How does a binder grip a surface where oily side chains sit right beside charged ones? That is the problem posed by this largely helical site on ribosome recycling factor from Vibrio. Covering its leucines, isoleucine and phenylalanine shields them from water, but covering a neighboring glutamate or arginine can be costly unless the charge finds a partner.

Target sequence: MPNERYSISLPSFIHRVGREQSNVTRALATQFGCELKRVRRSRNWLLVGDYSSLSELLVGLRIEDSLAHQFTINKLSVALARIEPPVTLEQQLAQLLNNNPNITLAEMMEVTGCDITDARKARFESDTL

The binder is a 120-residue nanobody, whose framework carries three loops, CDR1, CDR2 and CDR3.

Starting sequence: QVQLVESGGGLVQAGGSLRLSCAASGSTLGIYAMGWYRQAPGKQRELVAAIFSSGGTRYGDFVKGRFTISRGNAKNTVYLQMNSLSVEDTAVYYCAAVRALSPEDWTVYWGQGTQVTVSS

Here is the predicted structure of the unmutated complex.
Amino acid sequence: MPNERYSISLPSFIHRVGREQSNVTRALATQFGCELKRVRRSRNWLLVGDYSSLSELLVGLRIEDSLAHQFTINKLSVALARIEPPVTLEQQLAQLLNNNPNITLAEMMEVTGCDITDARKARFESDTL
Amino acid sequence: QVQLVESGGGLVQAGGSLRLSCAASGSTLGIYAMGWYRQAPGKQRELVAAIFSSGGTRYGDFVKGRFTISRGNAKNTVYLQMNSLSVEDTAVYYCAAVRALSPEDWTVYWGQGTQVTVSS
């Protein structure tokens, strides 16, 4: 369901990423509408947010420093993949065509990483309405 | 794949300004998170600025309000306005684009870089 909130467990978070990187993670979480909170009386932390907010945080951590945030990136990636499967290539291409009917096959390929066959198939399916 | 080409680098006096541009071809930039990174000789590459698809921005701590990242999606270009430059800003500046097709698929596209040299 849209707007459902998820909790991602970050066991021993500070030990795994260090104080500096945990502060960066908190700042990014706040920026994207997520919450990073400590489980009371433990070294474990929770990262809380809806699917879209957590997805944007994941991108933010990769941009910030993928190596330094590897623990958190891995936890987020696994959790998000299990909660809501990624949008399929067909769905991505259909959305692009719906939003920009004049999009070229080359633009579709570049945006999604698909090959020309995929782009042609999606255009054909869009045009059969 | 997106291809990124930086421009606008060069030699500038301390206290001066430069505007870097990152032109993209082969894709629409509006769906990417975009960033500027820099690498000085003997140093690790570091984040200068990022702009997300949501419009949010993030800056490296050393920026201290001197730089502004912006996006001209209709022109397929990302800009970095750099003001109050000092010799410590001397580096190669790289544009990067990040696309997530899924939580497990994160791809970073890099430009070739543009040299910024600040003389005292």

Residues are numbered sequentially along each chain, not by an antibody scheme. Every swap is in the binder, and each mutant is built on and compared with the working design, the best so far. All structures and outcomes here are computed, and no binding has been measured.

## Mutant 1: S27N

Should I expect S27N, in CDR1, to boost binding?

Prediction: No, expect a decline. Binder Ser27 only grazes target Glu110, yet with asparagine the nanobody cannot be placed reliably. So faint a contact does not explain the loss. The starting sequence remains the working design.

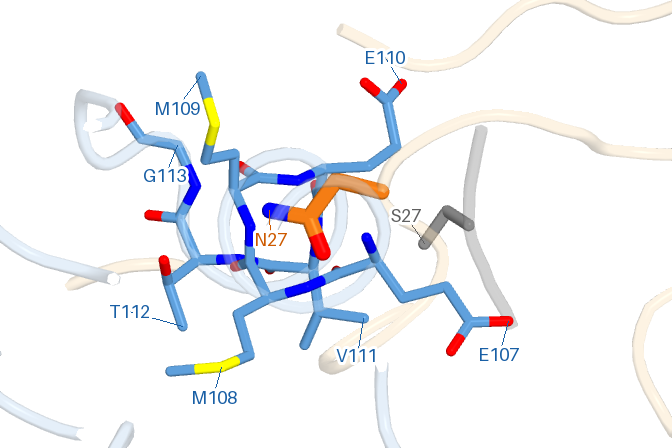
S27N is laid onto the earlier pose near target Glu110 and Val111, with the old side chain gray, the new one orange and target residues blue. Dashes in these pictures mark polar contacts in a single prediction; the text counts only contacts that most of the models share.

## Mutant 2: R58S

Which better describes the CDR2 mutant R58S: a stronger binder than the working design, or a weaker one?

Prediction: A weaker one. Binder Arg58 rests against target Leu28 and forms a salt bridge with target Glu64. Serine, short and uncharged, probably does neither, and the mutant's position is uncertain.

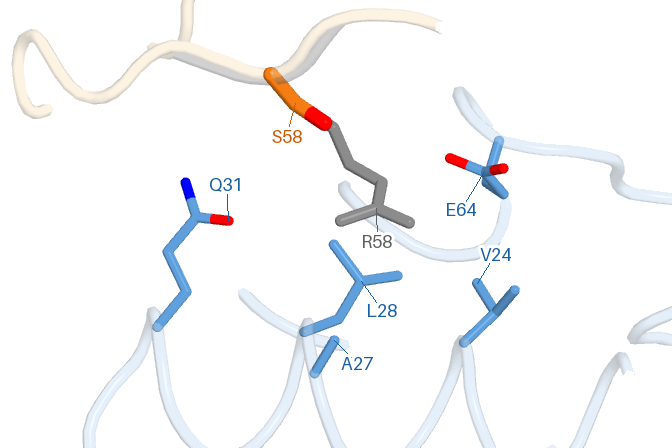
R58S is laid onto the earlier pose beside target Leu28 and Glu64.

## Mutant 3: S54E, R99L, D105W

Which direction does binding move with S54E in CDR2 plus R99L and D105W in CDR3?

Prediction: Downward. Binder Ser54 hydrogen-bonds to target Glu56, so a glutamate there may be repelled. Binder Arg99 only brushes the target, and Asp105 has no lasting contact. No dependable pose emerges, and the blame cannot be assigned to one swap.

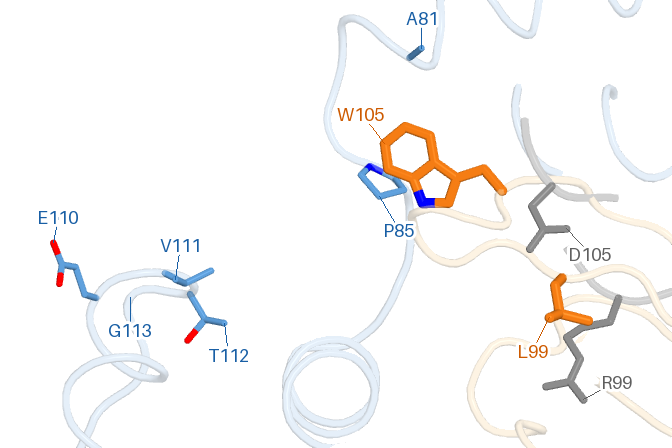
D105W and R99L appear with target Ala81, Pro85, Glu110 and Val111.

## Mutant 4: F52S, S54N, R99H

Is combining F52S, S54N and R99H a neutral change as far as binding goes?

Prediction: No, it's detrimental. In CDR2, binder Phe52 covers target Phe32, Gly60 and Ile63. Serine would plausibly leave that nonpolar patch exposed, although disturbing binder Ser54's hydrogen bond or Arg99's light contacts could also matter. The mutant has no well-defined placement.

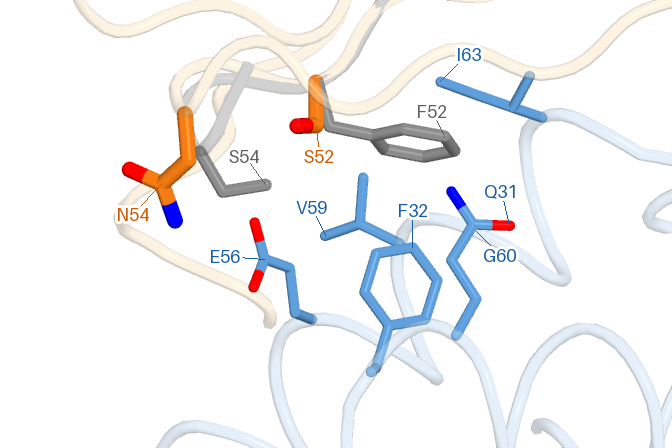
F52S and S54N are laid onto the earlier pose near target Phe32, Glu56 and Ile63.

## Mutant 5: F52V, T57S

Relative to the working design, would the CDR2 swaps F52V and T57S be expected to raise or lower binding?

Prediction: Lower it, most likely. Binder Thr57 bonds to target Gln31 through its backbone, which serine could also do. Suspicion therefore falls on valine's shorter reach at binder position 52, but the pose is unresolved and neither swap is tested alone.

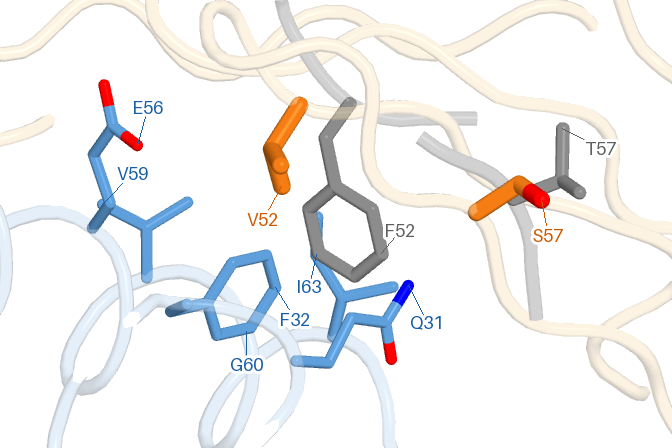
F52V and T57S appear with target Gln31, Phe32 and Ile63.

## Mutant 6: G26D, S27D, R58K

Do G26D and S27D in CDR1, with R58K in CDR2, do anything to binding at all?

Prediction: Yes, they weaken it. Binder Gly26 has no stable contact, but Ser27 lies near target Glu110, which might repel the new aspartates. Lysine keeps arginine's charge, though perhaps not its fit against target Leu28 and Glu64. No convincing pose results, and the working design is still the start.

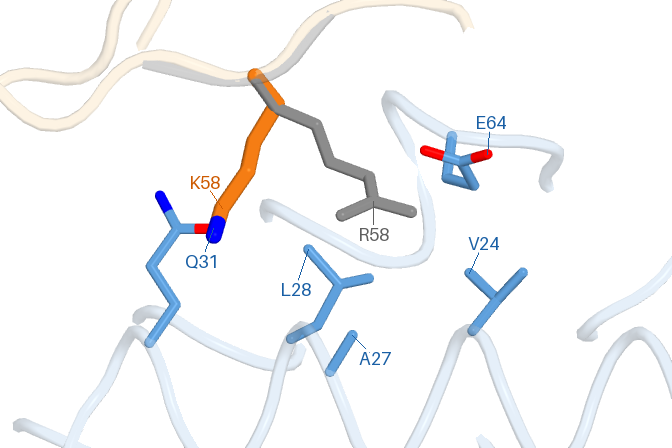
R58K is laid onto the earlier pose beside target Leu28 and Glu64.

## Mutant 7: R58L

Should I expect R58L to boost binding?

Prediction: Yes, a boost is likely. Binder Leu58 gives up the salt bridge but lies against target Leu28 and Glu64. The pose shifts, and binder Trp106 leaves target Ile73. Since serine fares worse here and leucine better, nonpolar bulk seems to matter more than charge. R58L enters the working design.

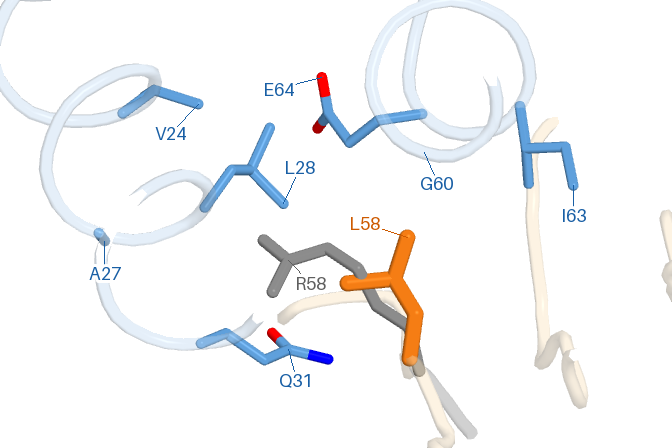
R58L appears with target Leu28, Ile63 and Glu64.

## Mutant 8: P103I

Is the CDR3 mutant P103I a stronger binder than the working design, or a weaker one?

Prediction: A weaker one. Binder Pro103 sits against target Ser77, Leu80 and Ala81, and isoleucine trades the last of these for target Leu58. Other packing appears, but framework Tyr37 loses its hydrogen bond to the backbone of target Ile63. Proline, whose rigid ring may hold the loop in a useful shape, stays.

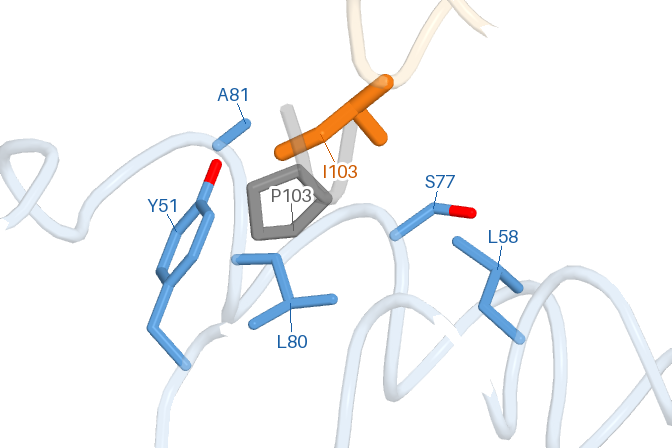
P103I appears with target Leu58, Ser77, Leu80 and Ala81.

## Mutant 9: I31Y, S53Y, P103Y

Which direction does binding move with a new tyrosine in each loop: I31Y, S53Y and P103Y?

Prediction: Downward. Binder Tyr31 loses isoleucine's contact with target Glu110, while Tyr53, like the serine it replaces, only skims target Glu56. Binder Tyr103 trades target Ser77 for target Leu58 and adds hydrogen bonds with target Arg62 and Ala81. However, the pose moves and binder Tyr37 again loses its bond, so the gains may come at the expense of overall fit. None of these swaps is kept.

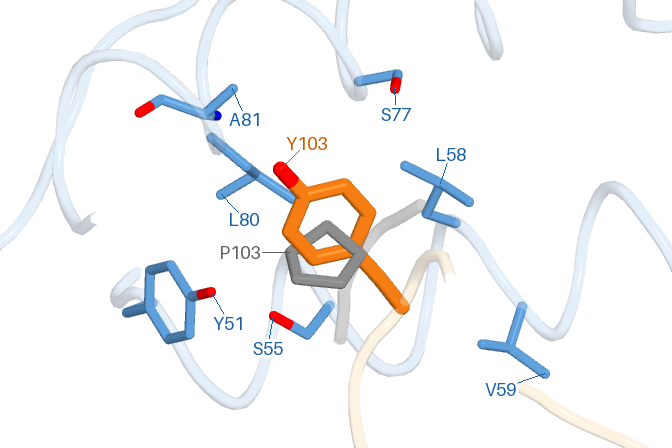
P103Y appears with target Leu58, Leu80 and Ala81.

## Mutant 10: L29F, Y32K, F52L

Are L29F and Y32K in CDR1, with F52L in CDR2, neutral as far as binding goes?

Prediction: No, together they're beneficial. Binder Lys32 reaches target Val59, presumably with its hydrocarbon stem, where tyrosine has no lasting contact. Binder Leu52 keeps target Phe32 and Val59, releases Gly60 and Ile63, and adds Glu56. Binder position 29 has no steady partner either way.

As the pose adjusts, binder Ala33 meets target Ile63, and binder Leu58 exchanges target Glu64 for Phe32 and Gly60. Better nonpolar coverage may explain the gain, though no single swap can claim it. All three are carried forward.

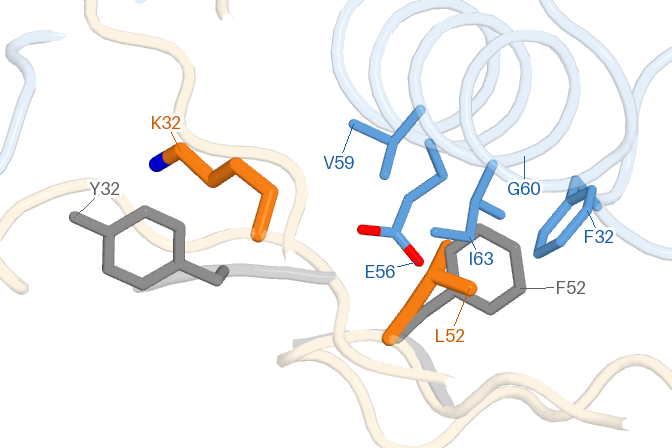
F52L and Y32K appear near target Phe32, Glu56 and Val59, with the old binder laid onto the new pose.

## Mutant 11: P103E, W106R

Would the CDR3 swaps P103E and W106R be expected to raise or lower binding relative to the working design?

Prediction: Lower it, most likely by a lot. Binder Pro103 nestles against target Ser77, Leu80 and Ala81 and bonds through its backbone to target Arg62, while binder Trp106 leans on target Arg62 and Ser66. The mutant cannot be positioned with confidence. Plausibly, glutamate loosens the loop and brings charge to a mostly nonpolar patch, while the new arginine repels target Arg62. Both are dropped.

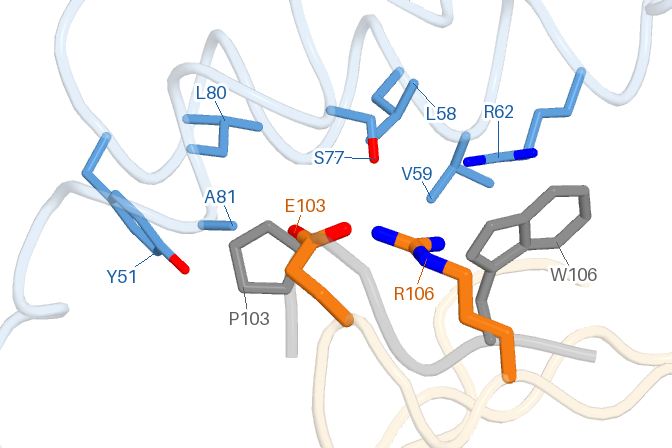
P103E and W106R appear with target Arg62, Ser77 and Leu80.

## Mutant 12: A33L

Does A33L, in CDR1, do anything to binding at all?

Prediction: Yes, it weakens it greatly. Leucine keeps alanine's contact with target Ile63 and, along with binder Val98, gains target Val59. But the pose shifts, binder Lys32 and Leu52 lose that valine, and binder Ala50 loses target Ile63. The larger side chain seems to crowd out its neighbors, so alanine stays.

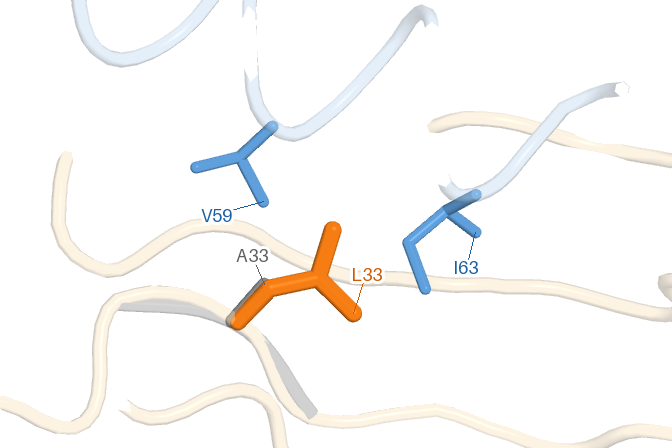
A33L appears near target Val59 and Ile63, with the old binder laid onto the new pose.

## Mutant 13: L58D

Should I expect L58D, in CDR2, to boost binding?

Prediction: No, expect a decline. Binder Leu58 spans target Leu28, Phe32 and Gly60, whereas aspartate, in an altered pose, retains only Leu28. As with serine, a short polar side chain seems ill suited to this oily patch. Leucine is retained.

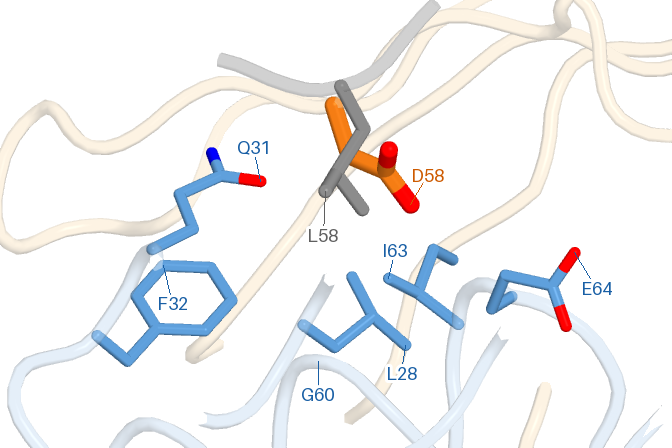
L58D appears with target Leu28, Phe32 and Gly60.

## Mutant 14: L58N, E104H, W106I

Which better describes the mutant with L58N, E104H and W106I: stronger than the working design, or weaker?

Prediction: Much weaker. Three contact points change at once: binder Leu58 on its nonpolar patch, binder Glu104 against target Ser77, Val78 and Ala81, and binder Trp106 against target Arg62 and Ser66. Disturbing CDR2 and CDR3 together may remove too much support, but there is no trustworthy pose to confirm it. The working design stands.

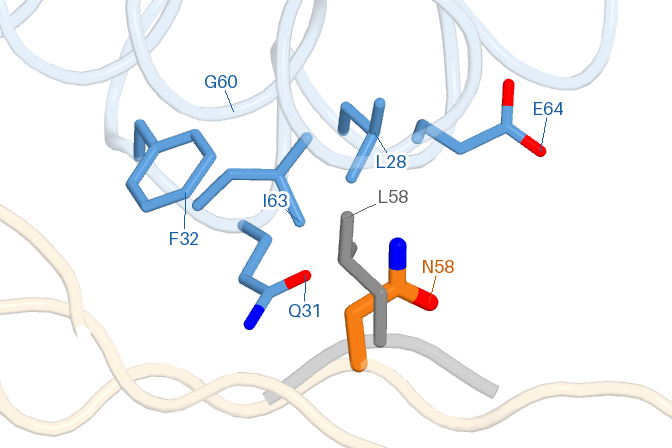
L58N appears with target Leu28, Phe32 and Gly60.

## Mutant 15: G56I, W106E

Which direction does binding move with G56I in CDR2 and W106E in CDR3?

Prediction: Upward. Binder Gly56 has no steady contact, whereas isoleucine reaches target Gln31 and Phe32. Binder Glu106 gives up tryptophan's contact with target Ser66 but stays against target Arg62 and adds a salt bridge to it. In the shifted pose, binder Ser54 gains a backbone hydrogen bond to target Glu56, and target Ile63 meets binder Leu58 instead of Ala33. Added packing, charge pairing or both could be responsible, and both swaps are kept.

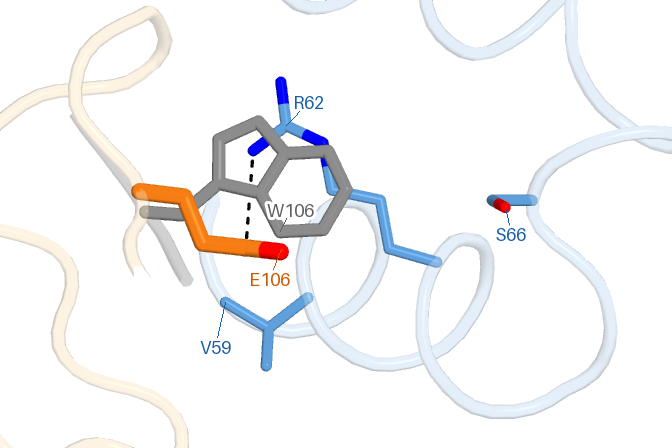
W106E appears with target Val59, Arg62 and Ser66.

## Mutant 16: L52F

Is L52F, in CDR2, a neutral change as far as binding goes?

Prediction: Yes, about neutral. Phenylalanine adds target Gly60 and Ile63 to leucine's contacts, but binder Lys32, Leu58 and Glu104 lose target Val59, Ile63 and Ser77, respectively. The changes appear to cancel, suggesting that either large nonpolar residue serves here. Leucine stays.

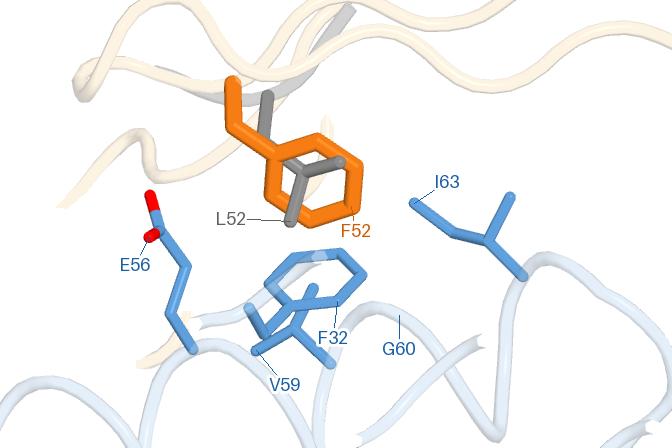
L52F appears with target Phe32, Val59, Gly60 and Ile63.

## Mutant 17: E106W, V108L

Relative to the working design, would E106W and V108L in CDR3 be expected to raise or lower binding?

Prediction: Neither; binding likely stays about the same. Binder Trp106 exchanges the salt bridge for contact with target Ser66 while still touching target Arg62. Binder Leu108 just grazes the target, where valine has no stable contact. Among other adjustments, binder Tyr37 gains a hydrogen bond to target Glu64's backbone, and binder Ser54 loses its backbone bond. The tie hints that G56I matters more than W106E in mutant 15, though V108L clouds the comparison. Neither new swap is kept.

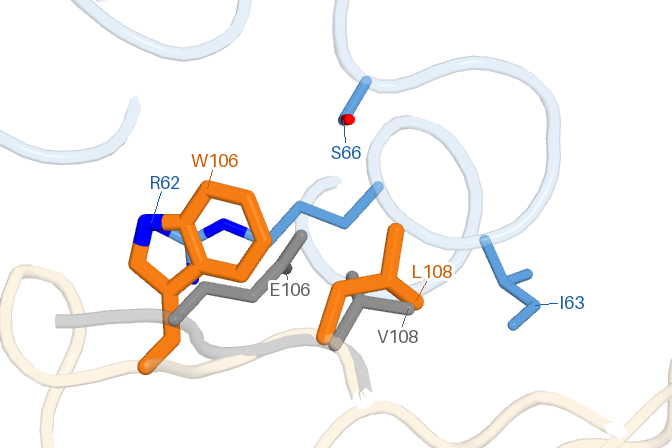
E106W and V108L appear near target Arg62, Ile63 and Ser66, with the old binder laid onto the new pose.

## What the predictions favor

The best design overall is mutant 15, carrying L29F, Y32K, F52L, G56I, R58L and W106E. It is predicted to bind far better than the start, and its interface is modelled with confidence.

Final sequence: QVQLVESGGGLVQAGGSLRLSCAASGSTFGIKAMGWYRQAPGKQRELVAAILSSGITLYGDFVKGRFTISRGNAKNTVYLQMNSLSVEDTAVYYCAAVRALSPEDETVYWGQGTQVTVSS

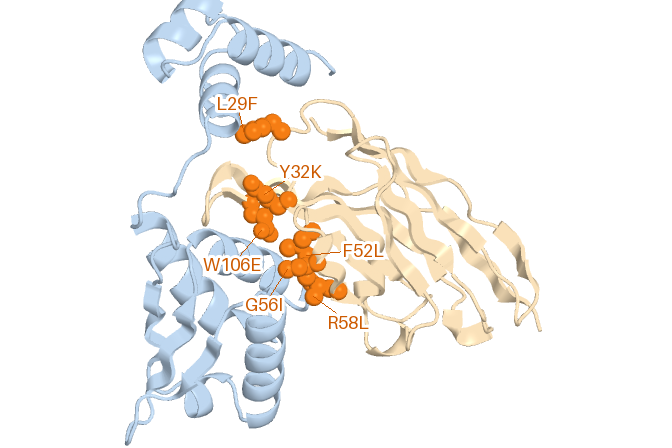
The whole final complex shows the target in pale blue and the binder in pale orange, with side chains that differ from the start as orange spheres.

The predictions favor nonpolar coverage of target Phe32, Val59, Gly60 and Ile63. On the binder, that means leucine at 58, leucine or phenylalanine at 52, probably isoleucine at 56, and a small alanine at 33 that leaves its neighbors room. Binder Lys32, Leu47, Ala50 and Val98 complete the packing.

Around this patch, the favored design keeps hydrogen bonds from binder Tyr37, Ser54 and Thr57 to target Ile63, Glu56 and Gln31, respectively. In CDR3, it keeps Pro103 and Glu104 against the target helix bearing Ser77, while either glutamate or tryptophan at 106 appears to suit target Arg62.

The predictions disfavor short polar residues at binder position 58, added bulk at 33 and replacing Pro103. Less certainly, because the swaps come in groups, they also argue against small residues at 52 and against placing like charges beside target Glu56 or Arg62.